The binder covers a mostly greasy surface on the STAS/SEC14 domain-containing protein, formed by helices and the loops beside them. Aromatic and aliphatic side chains dominate it, with a lysine and an arginine among them. The binder is a small helical protein that lays two of its helices and a short leading loop on this surface. Everything here is computed, not measured: a structure prediction model builds each complex, and how it scores the interface decides whether a replacement counts as helping or hurting.

Target sequence: MIALIEGLPPGTLGFRAHGQVTAEDYENIVVPDVEAAFALNRKLRLLYVTADDFTGFDPGAMWDDAKLSLRHFSGWDRVALVTDVVWLRGTAMAFSFAIPAQFRLFHGADIEEATRWITAP
Starting binder sequence: QARLSERLIRRVFRLIYKAQREFQDLYNNRNRAGEEEREELEEEARELEEEFRRRAAELAREVRREAQ

This is the structural model for those sequences.
Amino acid sequence: MIALIEGLPPGTLGFRAHGQVTAEDYENIVVPDVEAAFALNRKLRLLYVTADDFTGFDPGAMWDDAKLSLRHFSGWDRVALVTDVVWLRGTAMAFSFAIPAQFRLFHGADIEEATRWITAP
Amino acid sequence: QARLSERLIRRVFRLIYKAQREFQDLYNNRNRAGEEEREELEEEARELEEEFRRRAAELAREVRREAQ
């Protein structure tokens, strides 16, 4: 399940992942919000947070994420991933240089620092 | 903006999917083997990260060329 993180400035999107993230979560929430934001902004910033009950992504969600991220390959300015999930941190570190964006990985305790960084001028 | 081929998107997806599964398997086996193996697990995780980082770098060069 995906919930929106509210209170972010224009051009910055936030998502909080709960339980298993599905293709339906991406198709109904993530993709429409990201595409709508790219209609108004040349570059986007992304804050992505895993909740304590997060368990993973189904293959359809991973496909939708890859498709979305790569179709806007040069459109990402900053990406913050906030997670304590060790396999996700490992995966993210391996692929962090694939997109020409500033990428930072944060632990859950540092969500306020992550939010400040993603919204800073 | 440039659009990437669906074939290239599939290759990236398959690599990420494989990496996620291998990291999940690595840490799941740690839980089954106990915590005393922390240093060995950390070294295995570093090796796995380096492997997928190299493969991701090769794909990233191809992605960058198509995005120009």

In the starting design, the first helix supplies most of the contacts. Its Ile9, Phe13, Phe23 and Tyr27 meet target residues that include Trp63, Leu70 and Trp87. The second helix adds Phe52, Ala56 and Val63, which meet the target's Phe95 and Phe73. This design is the first current lead.

Trial 1 puts proline in place of Glu49. Within the binder, this change is predicted to decrease its affinity for the target, and by a large margin. Glu49 sits on the second helix, against the target's Met93 and Ala94. With proline there, the model finds no dependable placement for the binder. Proline disrupts helices, which is a likely reason. The starting design remains the current lead.

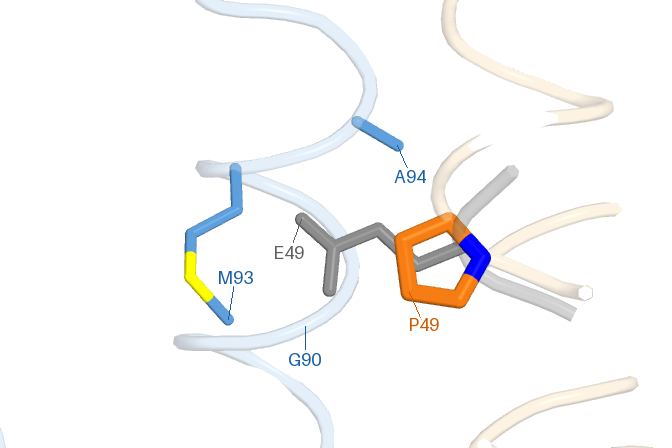
Proline (orange) in place of the binder's Glu49 (gray), with the target's Gly90, Met93 and Ala94 in blue. Dashes in these pictures mark polar contacts in a single prediction; the text follows the consensus of the predictions, so the two can differ.

Trial 2 pairs valine in place of Ile16 with isoleucine in place of Val63. Predicted effect on the binder's hold on the target: much looser. Yet the contacts look healthy. On the first helix, Val16 still touches the target's Phe95, as Ile16 does; on the second, Ile63 keeps Val63's contact with Phe73 and adds Leu70. The contacts do not explain the result, and the pair cannot be separated. The current lead is unchanged.

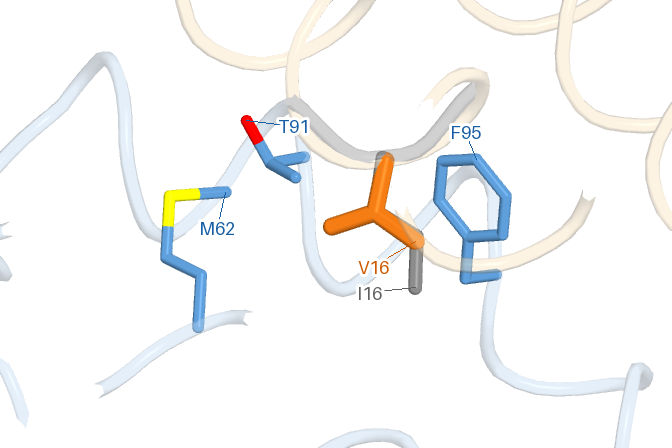
Valine in place of the binder's Ile16, with the target's Met62, Phe95 and Thr91.

Trial 3 combines valine in place of Phe13 with glutamate in place of Tyr27, both on the first helix. There is reason to expect that the pair makes binding to the target weaker. Val13 still reaches the target's Met62 and Trp63, and also Pro59. Glu27, however, loses Tyr27's contacts with Val86 and Trp87, perhaps because a charged side chain suits those nonpolar neighbors poorly. The whole pose shifts as well, so neither replacement can be blamed alone. The current lead stands.

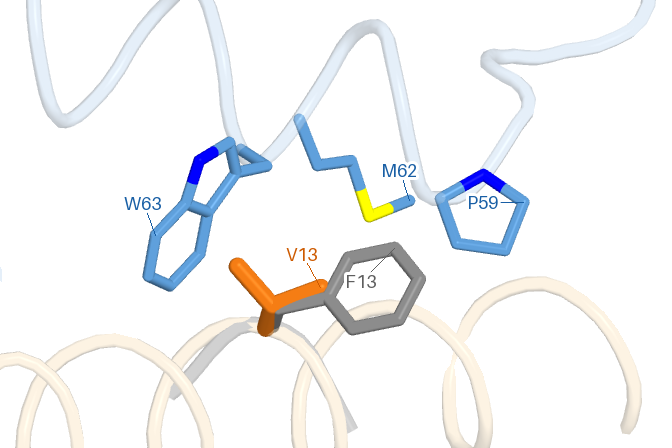
Valine in place of the binder's Phe13, with the old binder laid onto the new pose and the target's Pro59, Met62 and Trp63.

Trial 4 brings glycine in place of Gln24 and serine in place of Val63. Due to this pair, the interaction is predicted to be badly undermined. Gln24, on the first helix, rests on the target's Trp87; Val63, on the second, rests on Phe73. The variant's pose is too uncertain to show what replaces those contacts. Both new side chains are smaller, so lost packing is a plausible cause, though the share of each is unknown. Neither is carried forward.

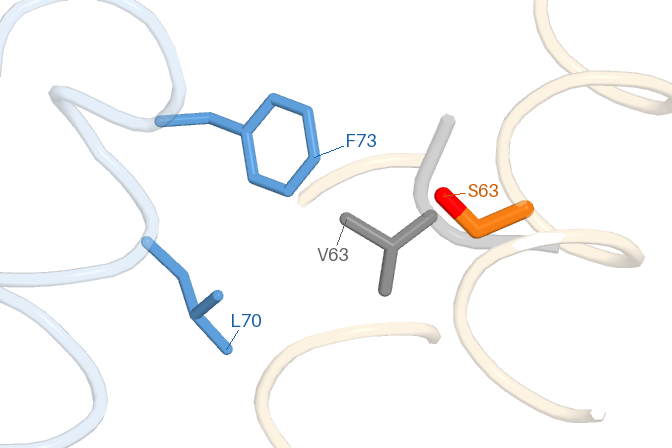
Serine in place of the binder's Val63, with the target's Leu70 and Phe73.

Trial 5 joins glutamate in place of Arg3 with isoleucine in place of Phe52. Within the binder, these changes are predicted to leave its affinity for the target about where it was. Arg3, in the leading loop, lies near the target's Arg71, a pairing of like charges; Glu3 removes that clash but makes no steady contact of its own. On the second helix, Ile52 keeps Phe52's contact with Phe95 and adds Ala94, presumably because it is still a sizeable nonpolar side chain. Elsewhere, the binder's Ala19 and Gln20 each lose a contact. The current lead keeps Arg3 and Phe52.

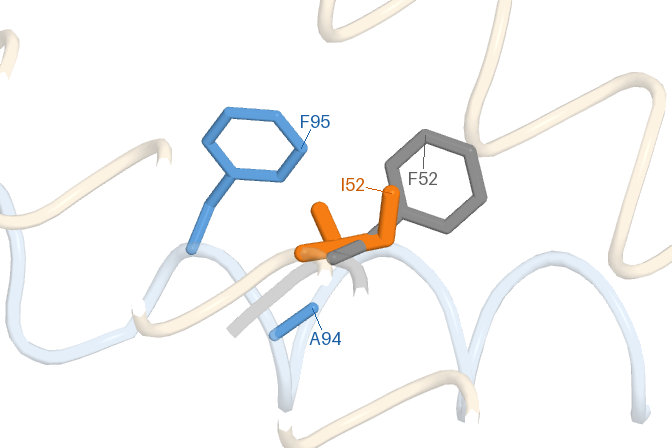
Isoleucine in place of the binder's Phe52, with the target's Ala94 and Phe95.

Trial 6 sets methionine in place of Phe13 and asparagine in place of Tyr27. Predicted effect on the binder's hold on the target: much looser. In the current lead, Phe13 lies against the target's Met62 and Trp63, and Tyr27 against Val86 and Trp87. The model no longer places the variant with confidence. Both replacements remove an aromatic ring from a surface rich in nonpolar groups, which may matter, but the trial does not say which loss counts more. The lead does not change.

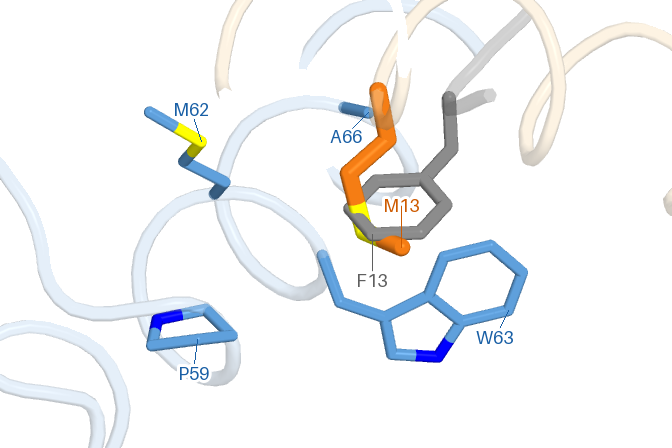
Methionine in place of the binder's Phe13, with the target's Pro59, Met62, Trp63 and Ala66.

Trial 7 places tryptophan in place of Ile16. There is reason to expect that this makes binding to the target neither stronger nor weaker to any real degree. Ile16 touches the target's Phe95; Trp16 instead meets Trp87 and Thr91, with a hydrogen bond to Thr91. The binder shifts to accommodate it. Leu4, Ile9 and Val12 pick up contacts, while Leu15, Ala19 and Phe23 give some up, so gains and losses may roughly cancel. Ile16 stays in the current lead.

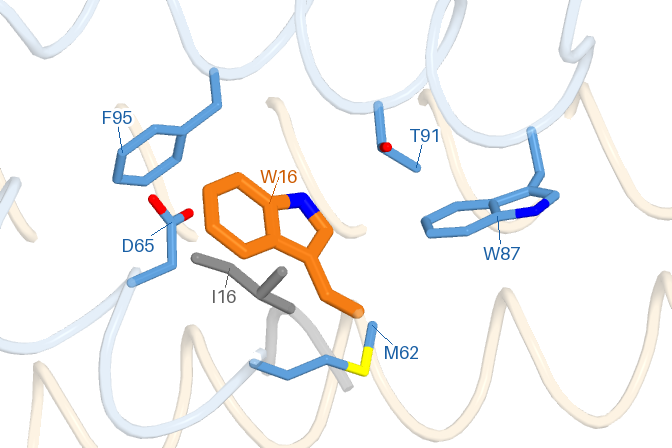
Tryptophan in place of the binder's Ile16, with the target's Met62, Asp65, Trp87, Thr91 and Phe95.

Trial 8 introduces phenylalanine in place of Ile9. Due to this replacement, the interaction is predicted to be severely undermined. Ile9 sits near the start of the first helix, among the target's Trp63, Lys67 and Leu70. Phenylalanine is also nonpolar, but the complex loses its well-defined pose. The larger, flat ring may simply not fit where isoleucine does. Ile9 is retained.

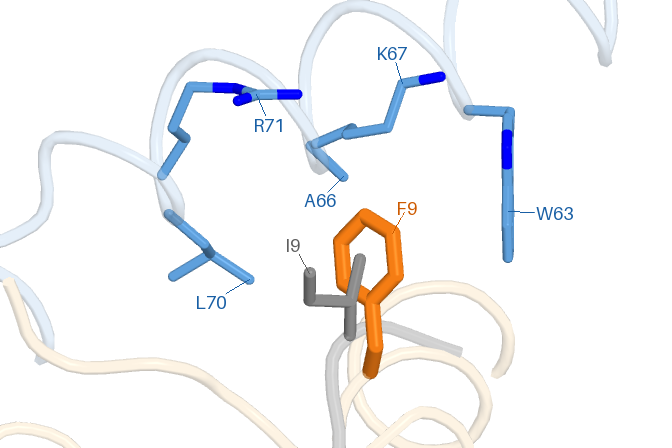
Phenylalanine in place of the binder's Ile9, with the target's Trp63, Ala66, Lys67, Leu70 and Arg71.

Trial 9 couples methionine in place of Ile9 with asparagine in place of Phe23. Within the binder, the two changes are predicted to decrease its affinity for the target sharply. Phe23, further along the first helix, covers the target's Trp87, Gly90 and Thr91. Asparagine is smaller and polar, a doubtful substitute beside Trp87, but with Ile9 altered too, the cause stays open. No reliable pose survives to settle it, and the current lead carries on.

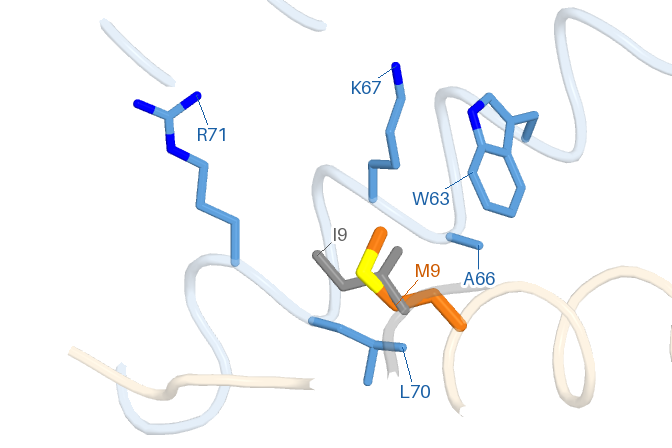
Methionine in place of the binder's Ile9, with the target's Trp63, Ala66, Lys67, Leu70 and Arg71.

Trial 10 has glutamate in place of Gln20 and leucine in place of Tyr27. Predicted effect on the binder's hold on the target: far looser. Gln20 lies over the target's Met62 and Trp87, while Tyr27 shares Trp87 and also meets Val86. The pose becomes unreliable. Glutamate brings a negative charge to a nonpolar spot, and leucine lacks tyrosine's ring; either could contribute. Neither enters the current lead.

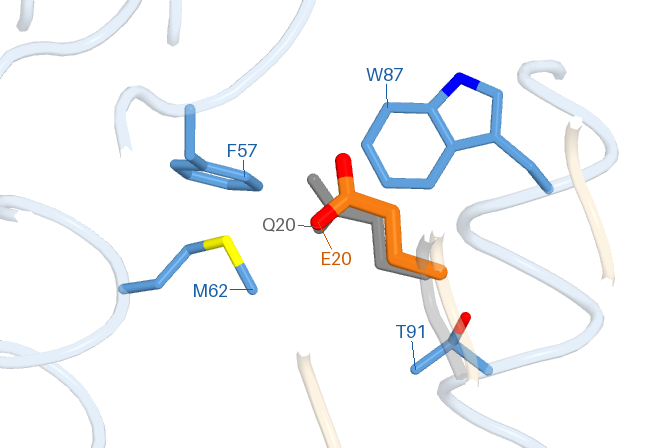
Glutamate in place of the binder's Gln20, with the target's Phe57, Met62, Trp87 and Thr91.

Trial 11 combines lysine in place of Leu15 with serine in place of Ala19. There is reason to expect that together they make binding to the target much weaker. Both original residues sit on the first helix against the target's Phe95. The replacements are more polar, and lysine is charged, which probably suits this aromatic neighbor less well. The model offers no trustworthy arrangement to test that idea, and the current lead holds.

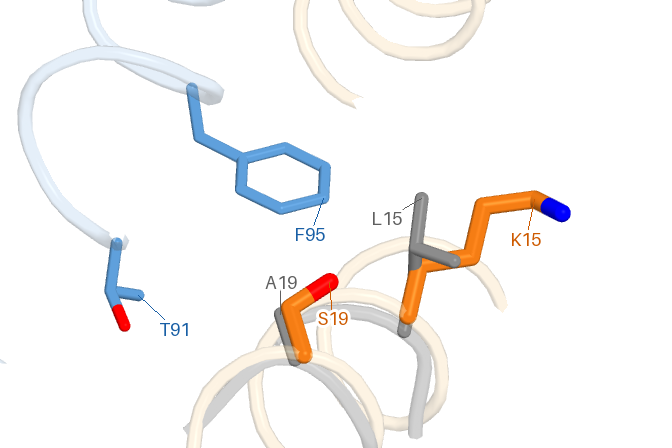
Lysine in place of the binder's Leu15 and serine in place of its Ala19, with the target's Thr91 and Phe95.

Trial 12 puts histidine in place of Phe13 and asparagine in place of Phe52. Due to this pair, the interaction is predicted to be heavily undermined. Phe13 serves the target's Met62 and Trp63 from the first helix; Phe52 serves Phe95 from the second. Both replacements are more polar, so weaker nonpolar packing is a reasonable inference, but the pose is too uncertain to divide the blame. Both phenylalanines stay.

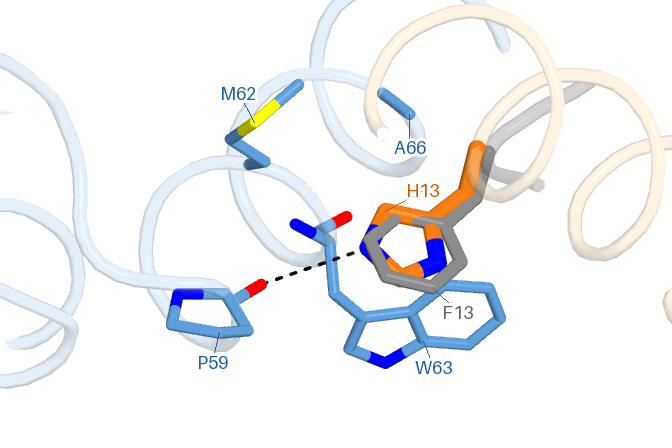
Histidine in place of the binder's Phe13, with the target's Pro59, Met62, Trp63 and Ala66.

Trial 13 tests aspartate in place of Ile9. Within the binder, this change is predicted to cause a large decrease in its affinity for the target. Isoleucine's contacts with the target's Trp63, Lys67 and Leu70 give way to an interface the model cannot place confidently. Lys67 might have welcomed a negative charge, but burying that charge near Trp63 and Leu70 probably costs more. The current lead keeps isoleucine.

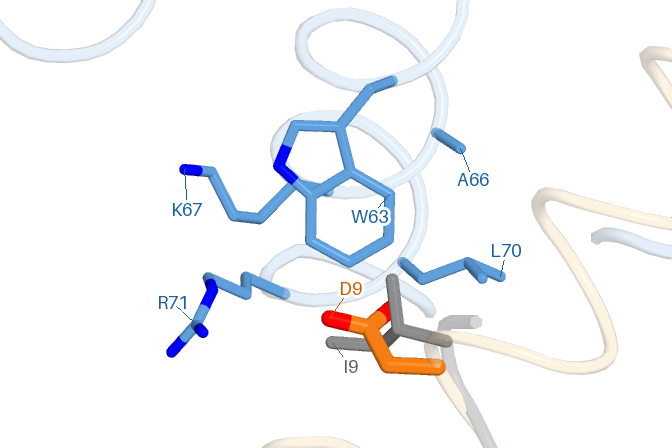
Aspartate in place of the binder's Ile9, laid onto the earlier design's pose, with the target's Trp63, Ala66, Lys67, Leu70 and Arg71.

Trial 14 sets leucine in place of Phe13 and tryptophan in place of Phe23. Predicted effect on the binder's hold on the target: much looser. All the side chains involved are largely nonpolar, so polarity is not an obvious culprit. Phe13 meets Met62 and Trp63 on the target, and Phe23 meets Trp87, Gly90 and Thr91; a change of shape or size at either place may be enough. With no firm pose, the trial cannot say which. The lead remains as it was.

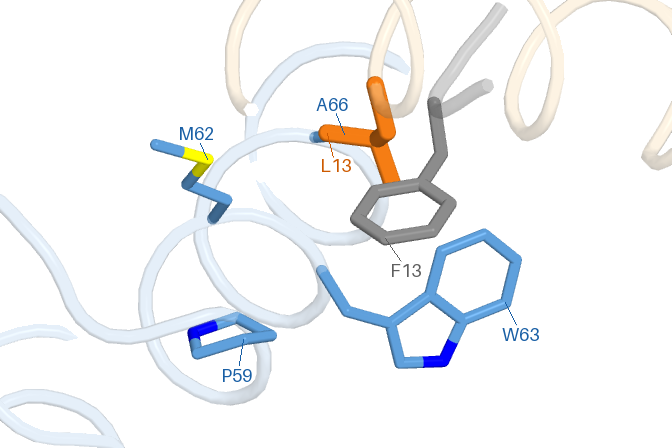
Leucine in place of the binder's Phe13, with the target's Pro59, Met62, Trp63 and Ala66.

Trial 15 puts proline in place of Ala56. There is reason to expect that this makes binding to the target far weaker. Ala56 is a small residue on the second helix, in contact with the target's Phe95. The variant has no well-supported pose, and proline's tendency to break helices is the likely explanation. Ala56 stays in the current lead.

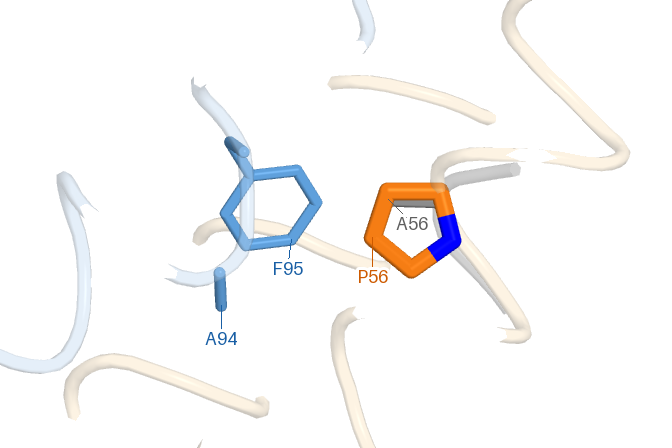
Proline in place of the binder's Ala56, with the target's Ala94 and Phe95.

Trial 16 joins valine in place of Leu15 and leucine in place of Phe52. Due to these replacements, the interaction is predicted to be strongly undermined. The original residues approach the target's Phe95 from different helices. Both substitutes are nonpolar but smaller, so poorer filling around Phe95 is possible. The uncertain pose leaves that unproven, and neither change is kept.

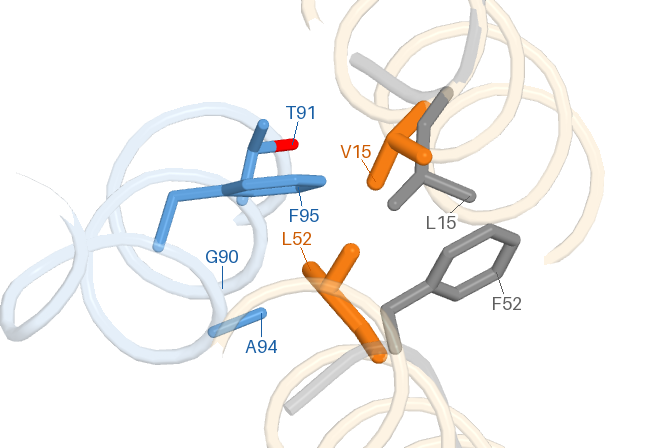
Valine in place of the binder's Leu15 and leucine in place of its Phe52, laid onto the earlier design's pose, with the target's Gly90, Thr91, Ala94 and Phe95.

Trial 17 places isoleucine in place of Glu49. Within the binder, this change is predicted to increase its affinity for the target. Ile49 keeps the contact with the target's Met93, while the binder's Arg53 takes over the one with Ala94. Arg3 also no longer sits close to the target's like-charged Arg71. A nonpolar side chain probably suits Met93 better than a charged one. This variant becomes the current lead, and Ile49 is carried forward.

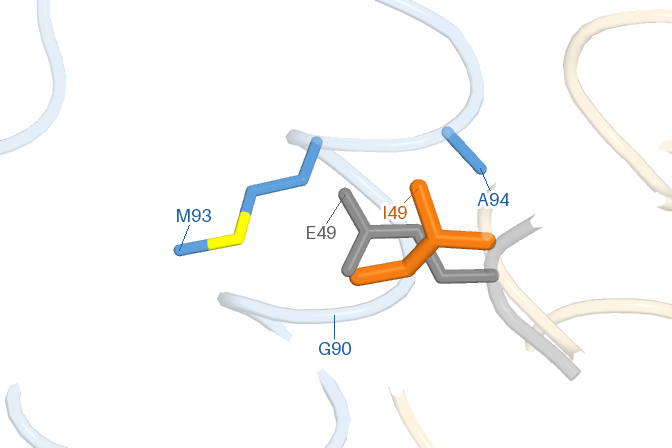
Isoleucine in place of the binder's Glu49, with the target's Gly90, Met93 and Ala94.

Trial 18 adds valine in place of Leu4 and arginine in place of Gln24. Predicted effect on the binder's hold on the target: tighter. In the leading loop, Val4 keeps only a faint contact with the target's Leu70, less than Leu4 had. On the first helix, Arg24 still rests on Trp87 and its side chain gains a hydrogen bond to the backbone of Thr55. That bond is the likelier source of the gain, although the two replacements are not tested apart. Both join Ile49 in the new current lead.

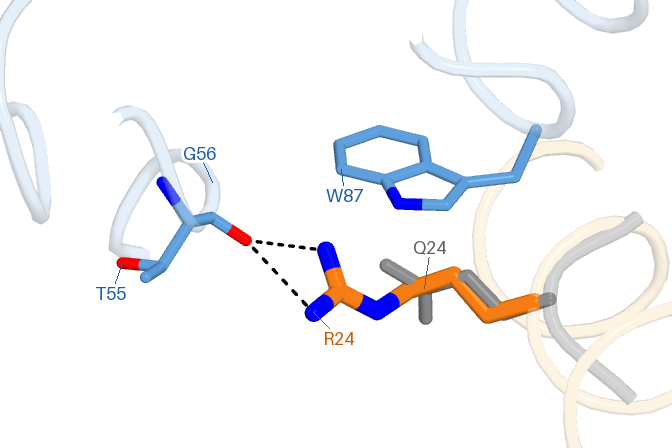
Arginine in place of the binder's Gln24, with the target's Thr55, Gly56 and Trp87.

Trial 19 puts threonine in place of Gln20. There is reason to expect that this makes binding to the target neither stronger nor weaker in any clear way. On the first helix, Thr20 keeps the contact with the target's Trp87 but gives up Met62, in line with its shorter side chain. That loss seems to matter little. Gln20 stays, and the current lead is unchanged.

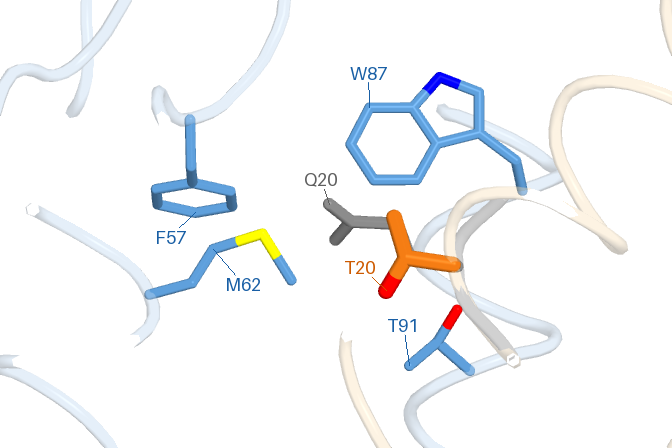
Threonine in place of the binder's Gln20, with the target's Phe57, Met62, Trp87 and Thr91.

The best design of the run is therefore the one from trial 18, carrying Val4, Arg24 and Ile49. It is predicted to bind far better than the starting design.

Final binder sequence: QARVSERLIRRVFRLIYKAQREFRDLYNNRNRAGEEEREELEEEARELIEEFRRRAAELAREVRREAQ

In its computed complex, the leading loop's Ala2 forms a backbone-to-backbone hydrogen bond with the target's Arg71. On the second helix, the side chain of Arg53 forms a hydrogen bond to the backbone of Met93, and Val63 touches both Leu70 and Phe73.

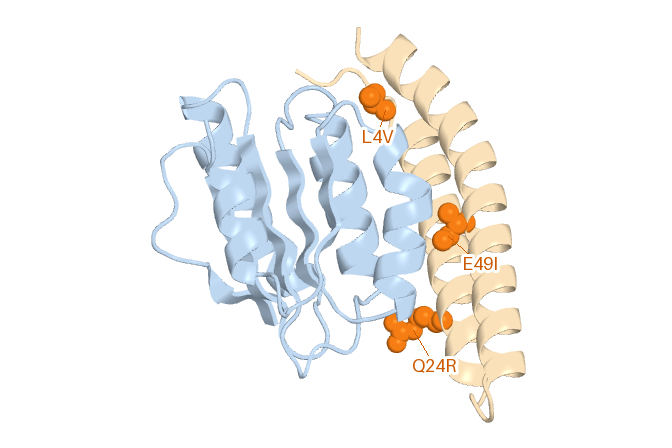
The whole final complex, with the target in pale blue, the binder in pale orange and the side chains that differ from the start as orange spheres.

Taken together, the predictions favor a binder that meets this target with a well-formed, largely nonpolar helical face and adds polar contacts only where the target offers a partner. The clearest demand is at position 9, where isoleucine sits among Trp63, Lys67 and Leu70: phenylalanine and aspartate each fail there on their own in the model. Positions 13, 23 and 27 seem to want their original aromatic residues, facing Met62, Trp63 and Trp87. Every replacement there scores worse, but always alongside a second change, so the evidence is suggestive only.

Around Phe95, the predictions favor nonpolar side chains at positions 15 and 52 and small alanines at 19 and 56. Position 52 appears to tolerate isoleucine, and position 16 accepts tryptophan as well as isoleucine. Position 49 favors isoleucine over glutamate beside Met93. Position 24 favors a side chain that can lie on Trp87 and also reach the backbone of Thr55, as arginine does, with the caveat that its partner change at position 4 is never separated from it. Position 20 has some freedom, since threonine serves about as well as glutamine.

What to avoid is proline within the second helix, which fares badly at both 49 and 56, and charge at position 9. Polar or charged replacements at 13, 15, 23, 27 and 52 also look risky, though none is tested alone. Nor is keeping a side chain nonpolar a guarantee: several such swaps are predicted to cost a great deal, and the paired changes at 16 and 63 do so while their contacts appear intact.